The target is a DUF6973 domain-containing protein from Bacteroidota.

Target sequence: MNQSVEKSVLWAKKITDLHEQLAPNSCLEMQMDLHNNKIGRVIFVEHKLYQENQEIIISVLKEKIKTAGLISKPSEIENFNNEFVYLEEL

Starting nanobody, numbered sequentially along the chain: QVQLQESGGGLVQPGSSLRLSCAASGFTFDDYRMHWVRQAPGKGPEWVSSISVGKGVTNYATSVKGRFSISRDNPSKTLYLQMNSLRPEDSAVYYCAAVDAWNLRRTGDSFDYRGQGTQVTVSS

The structures and binding outcomes here were all predicted from computer-generated interfaces, not measured.

The first variant changed the binder's Arg33 to Leu in CDR1, and the predicted outcome was a loss of binding. Neither version could be placed reliably on the target, so contacts could not explain it. The starting design remained the current lead.

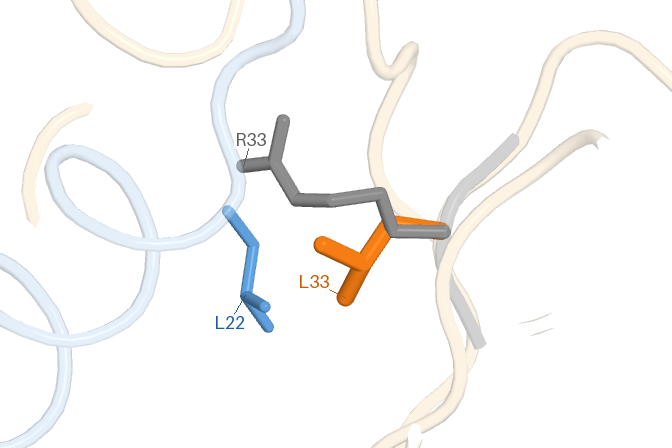
Arg33 to Leu near target Leu22, with the old binder overlaid on the new pose, the old side chain gray, the new one orange and the target blue. Each close-up shows one of several predicted models, with close polar atoms joined by dashes; some don't hold up in repeat predictions, and the text doesn't count them.

Leu104 to Pro with Gly108 to Asp, both in CDR3, yielded a binder expected to grip less firmly. Its position was again uncertain, and neither edit could be blamed alone.

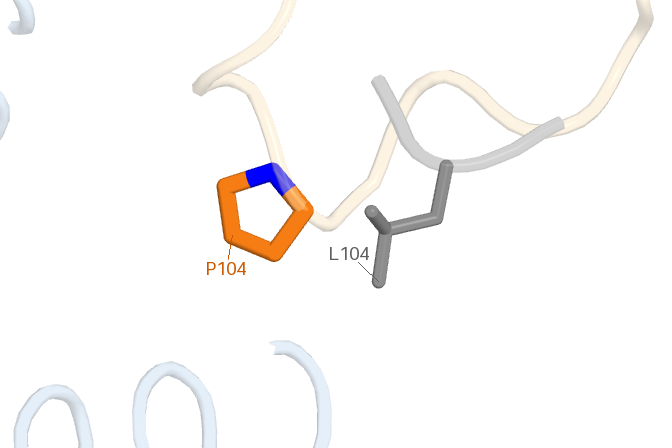
Leu104 to Pro, with the old binder overlaid on the new pose and no target residue near enough to draw.

Also in CDR3, Thr107 to Ser with Gly108 to Ile was predicted to be neutral for binding. No dependable binding geometry emerged, and the pair was dropped.

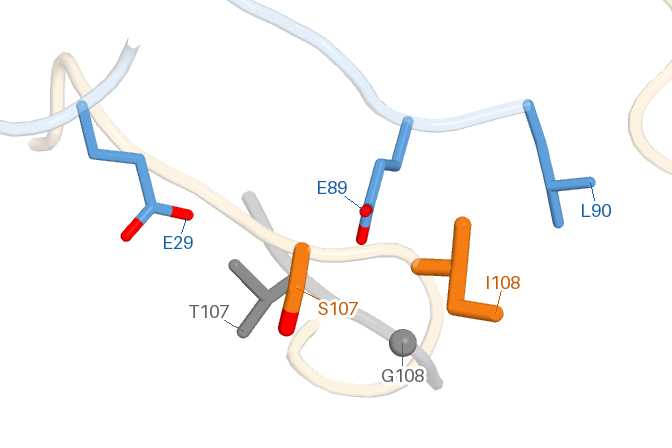
Thr107 to Ser and Gly108 to Ile, with target Glu29, Glu89 and Leu90.

Per the model, Arg106 to Pro in CDR3 probably left affinity about unchanged. The proline only grazed the target's Leu87, Glu88 and Glu89, perhaps too lightly to matter, and was not kept.

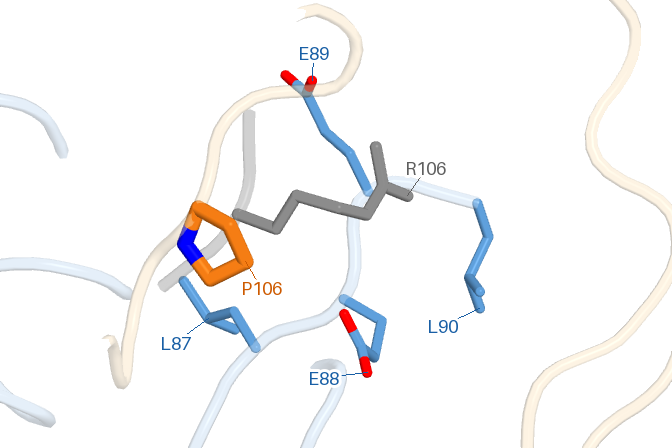
Arg106 to Pro beside target residues Leu87 through Leu90.

Next door, the Arg105 to Leu variant was predicted to bind worse. It traded a positive charge for a hydrophobic side chain, but without a trustworthy pose the cause stayed open.

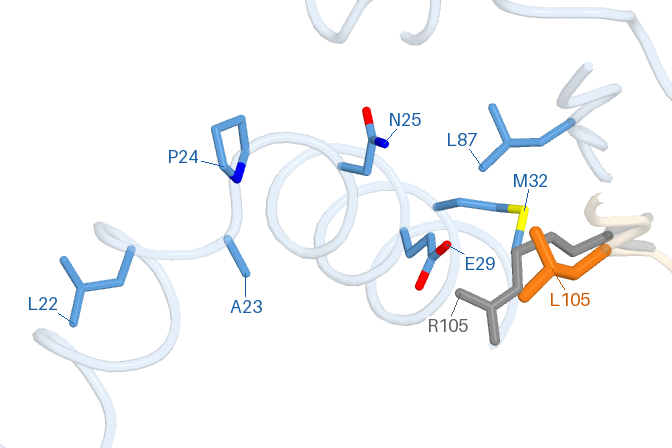
Arg105 to Leu, with target residues including Glu29, Met32 and Leu87.

The computed outcome of Arg33 to Tyr was a loss of binding. There were no reliable contacts to consult, but both leucine and tyrosine had now fallen short, suggesting that arginine's charge or hydrogen bonding mattered.

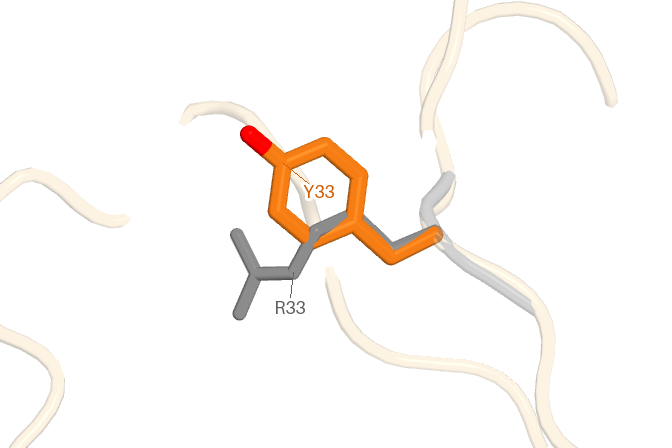
Arg33 to Tyr, with the old binder overlaid on the new pose and no target residue within drawing range.

Thr107 to Ser alone yielded a binder modelled to grip about as firmly as the current lead. The edit kept the hydroxyl, removed a methyl group and left the pose unresolved.

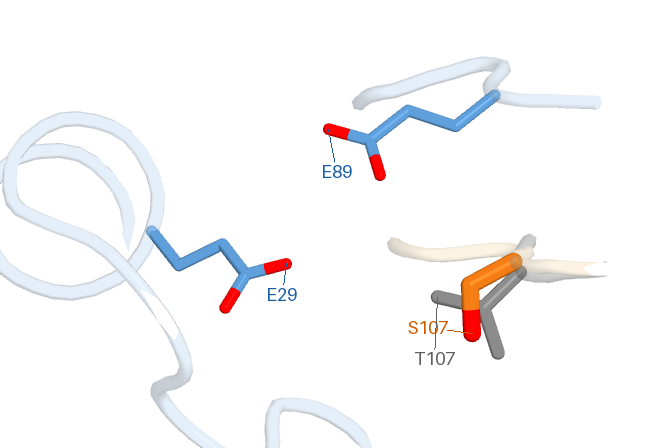
Thr107 to Ser, with target Glu29 and Glu89.

Asp31 to Lys in CDR1 was predicted to be detrimental. Reversing the charge might have repelled a positive patch on the target, though the placement was too uncertain to show that.

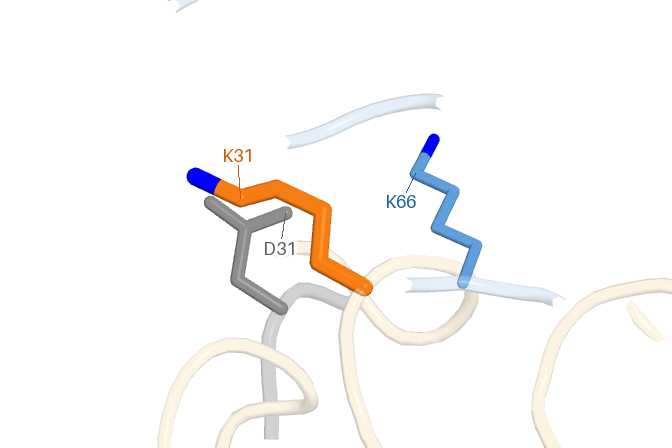
Asp31 to Lys, with target Lys66.

Combining Arg106 to Pro with Thr107 to Ser probably did not alter affinity, according to the model. That matched each edit's separate result, and no clear pose appeared. The starting design was still the current lead.

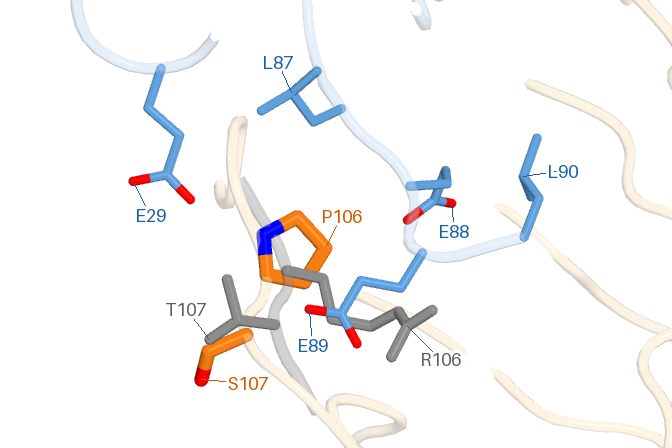
Arg106 to Pro and Thr107 to Ser, with target Glu29 and Leu87 through Leu90.

The variant pairing His35 to Phe in CDR1 with Ala101 to Val in CDR3 was predicted to bind better. The binder now settled into a definite position, with Phe35 against the target's loop residue Glu88 and Val101 against its helical Ile65 and Lys66. Added hydrophobic surface may have helped seat it, though the two contributions could not be separated. Both edits entered the current lead.

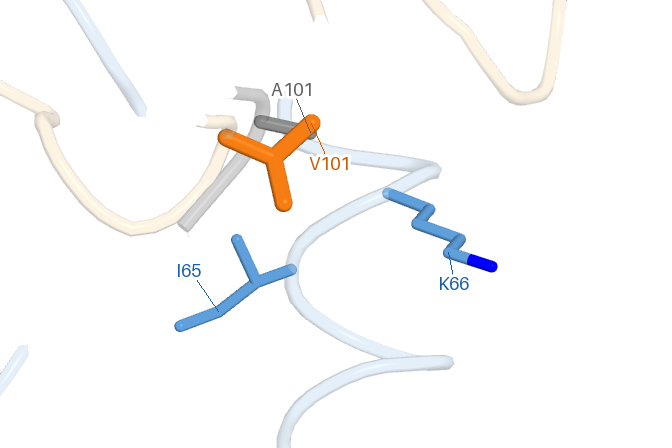
Ala101 to Val, with target Ile65 and Lys66.

The predicted outcome of Arg106 to His was a gain in binding. Arginine had made a backbone-to-backbone hydrogen bond with target Leu87 and a hydrogen bond to the backbone of Glu89. Histidine paired its own backbone with both, and the binder's Gly108 gained a backbone bond to Glu89 too. The benefit plausibly came from better main-chain alignment between CDR3 and this target loop. His106 was carried forward.

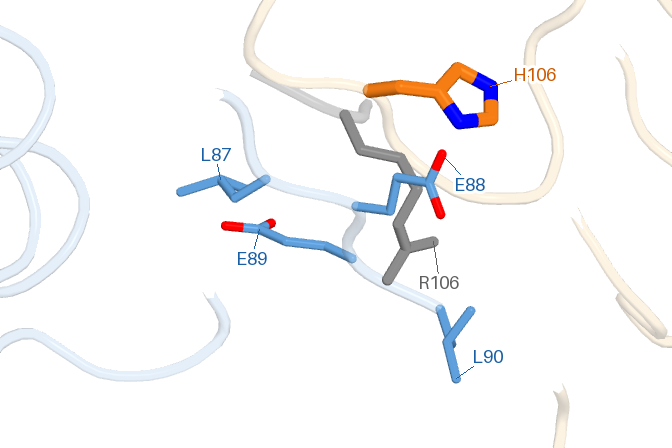
Arg106 to His alongside target residues Leu87 through Leu90.

Leu104 to Phe with Arg105 to Tyr yielded a binder expected to hold less firmly than the current lead. Phe104 kept leucine's contact with target Ile65 and its backbone bond to Leu87, but left Tyr86 for Met32, Asn36 and Phe84. Tyr105 gained a hydrogen bond to target Glu89 while giving up arginine's Met32 contact and salt bridge to Glu29. Losing that charge pair or the Tyr86 contact could have outweighed the additions.

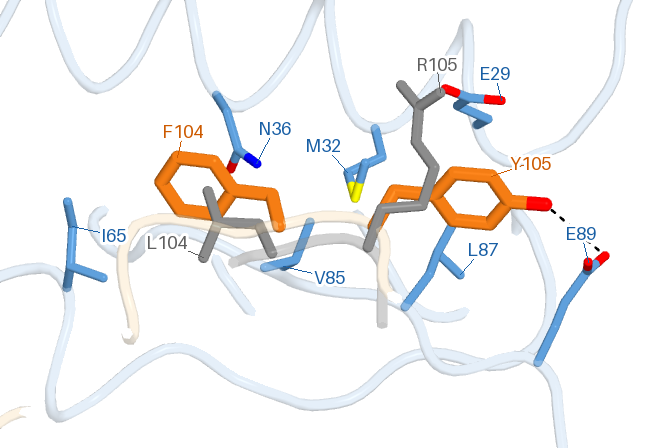
Leu104 to Phe and Arg105 to Tyr, with target residues including Glu29, Met32, Asn36 and Glu89.

Applied together, Asp30 to Leu in CDR1 and Val57 to Ala in CDR2 were predicted to be detrimental. Position 30 only brushed target Lys66 either way. Val57 had rested against target Leu70, whereas the shorter alanine found no consistent partner, and the binder's Lys55 also lost touch with target Thr67. Reduced CDR2 packing seemed the likelier cause, although neither edit was tested alone.

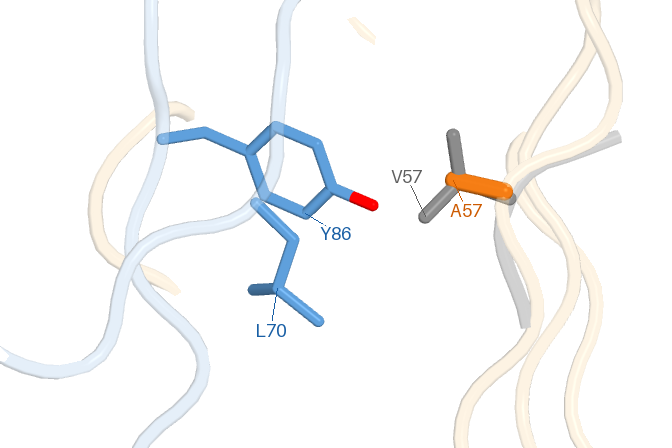
Val57 to Ala, with target Leu70 and Tyr86.

Per the model, His106 to Pro with Gly108 to Leu probably boosted affinity. Proline, which has no backbone NH to donate, lost the bond to target Leu87 but kept the one to Glu89 and leaned against Glu88. Leu108 exchanged glycine's backbone bond for contact with target Leu90, and the binder's Phe35 shifted from Glu88 to Leu90 as well.

The binder also lost Arg33's salt bridge to Glu88 and Lys55's contact with Thr67. A hydrophobic cluster around target Leu90 may have more than repaid these losses, but neither edit could take sole credit. This variant became the current lead.

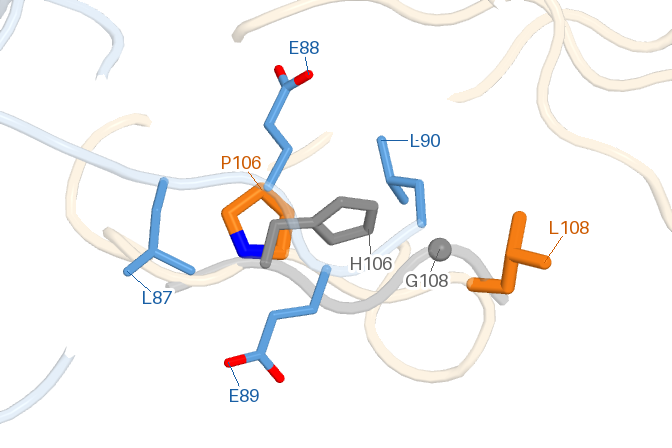
His106 to Pro and Gly108 to Leu, with target residues Leu87 through Leu90.

The variant carrying Arg33 to Glu and Leu108 to Met was predicted to bind far worse. Arg33 had lain against target Tyr86 and Leu108 against Leu90, but now the binder could no longer be placed with confidence. A negative charge near the target's acidic loop was a plausible culprit, consistent with the earlier losses on replacing Arg33, though methionine may have contributed.

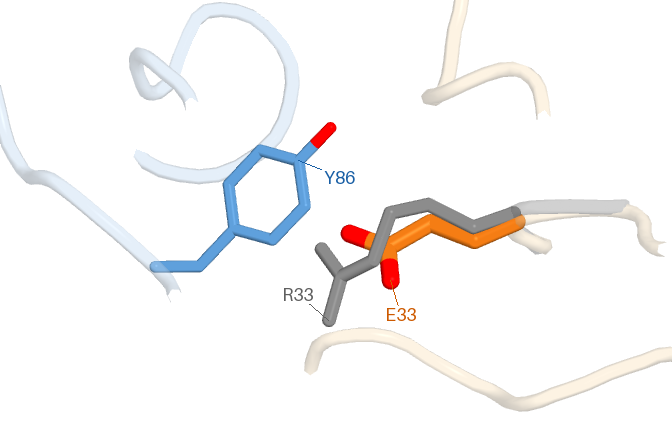
Arg33 to Glu near target Tyr86, with the variant overlaid on the earlier design's pose.

The modelled outcome of Pro106 to Ile was a gain in binding. Isoleucine kept the contact with target Glu88 and the backbone bond to Glu89, restored the bond to Leu87, and reached Tyr86 and Leu90. The binder's Arg33 also gained a hydrogen bond to the backbone of target Ile65. Isoleucine apparently suited this loop by offering both a backbone NH and a branched hydrophobic side chain. The edit was kept.

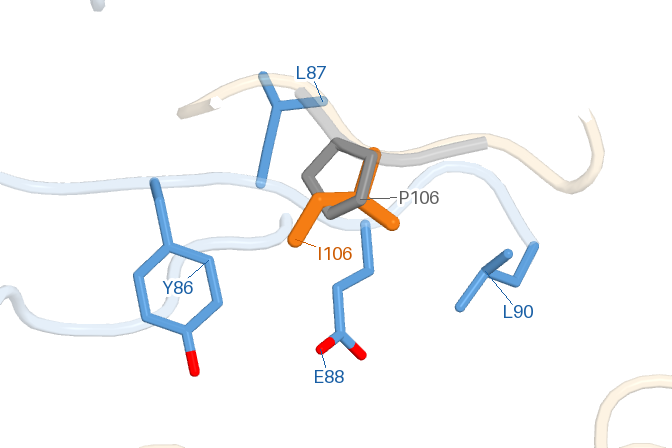
Pro106 to Ile, with target Tyr86, Leu87, Glu88 and Leu90.

Ser52 to Leu in CDR2 with Leu104 to Trp yielded a binder predicted to grip far less firmly. Leu52 pressed against target Tyr86, which serine had only skimmed. Trp104 kept leucine's contacts and added target Leu18, Asn36, Ile65, Phe84 and Val85. Yet the binder's CDR2 lost Gly54's backbone bond to Lys66, Val57's contact with Leu70 and Asn59's hydrogen bond to Glu88. Extra bulk at either position may have levered that loop away, and both edits were dropped.

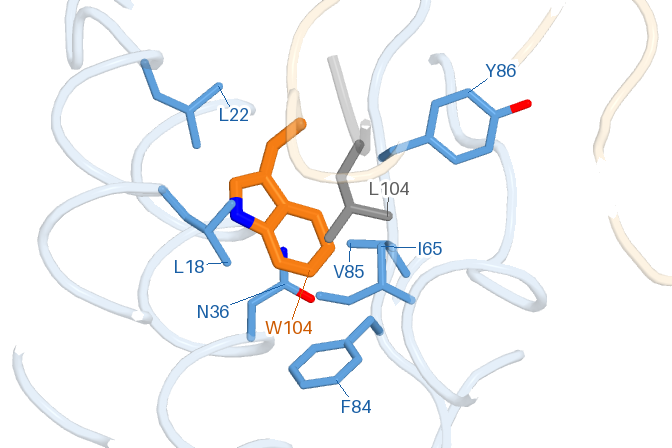
Leu104 to Trp, with target residues including Leu18, Asn36, Ile65, Phe84 and Tyr86.

The best design overall was the Pro106 to Ile variant, which differed from the start by His35 to Phe, Ala101 to Val, Arg106 to Ile and Gly108 to Leu. It was predicted to bind far better than the start, with a confidently modelled interface.

Final sequence: QVQLQESGGGLVQPGSSLRLSCAASGFTFDDYRMFWVRQAPGKGPEWVSSISVGKGVTNYATSVKGRFSISRDNPSKTLYLQMNSLRPEDSAVYYCAAVDVWNLRITLDSFDYRGQGTQVTVSS

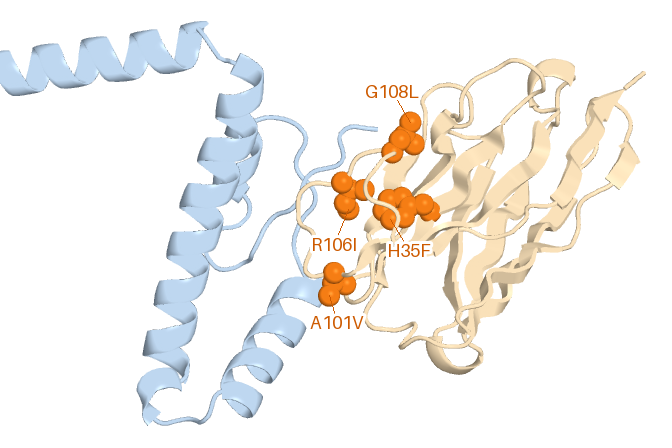
The final complex, with the target pale blue, the binder pale orange and side chains that differ from the start as orange spheres.

Against this target, the predictions favored a CDR3 that paired its backbone with the target's Leu87 and Glu89 and covered the surrounding loop with hydrophobic side chains. The binder's Ile106 did both, while Leu104 added a backbone bond and met target Tyr86, and Phe35, framework Trp47 and Leu108 gathered around target Leu90. The target helix from Leu61 to Lys66 took nonpolar contacts from the binder's Val101 and Trp102.

Around that core, the predictions favored complementary polar groups on the binder: acidic Asp31 facing target Lys62 and Lys66, basic Lys55 and Arg105 facing Glu83 and Glu29 respectively, and Arg33 bonding to the Ile65 backbone. They also favored a close-fitting CDR2, with Gly54 bonded to target Lys66, Val57 against Leu70, and Ser50 and Asn59 bonded to Glu88. The changes to avoid were replacing Arg33 or Arg105 and reversing the charge at 31. On the weaker evidence of paired edits, so were shrinking Val57, enlarging Ser52, and putting proline or a large aromatic at 104, even when the ring touched more of the target.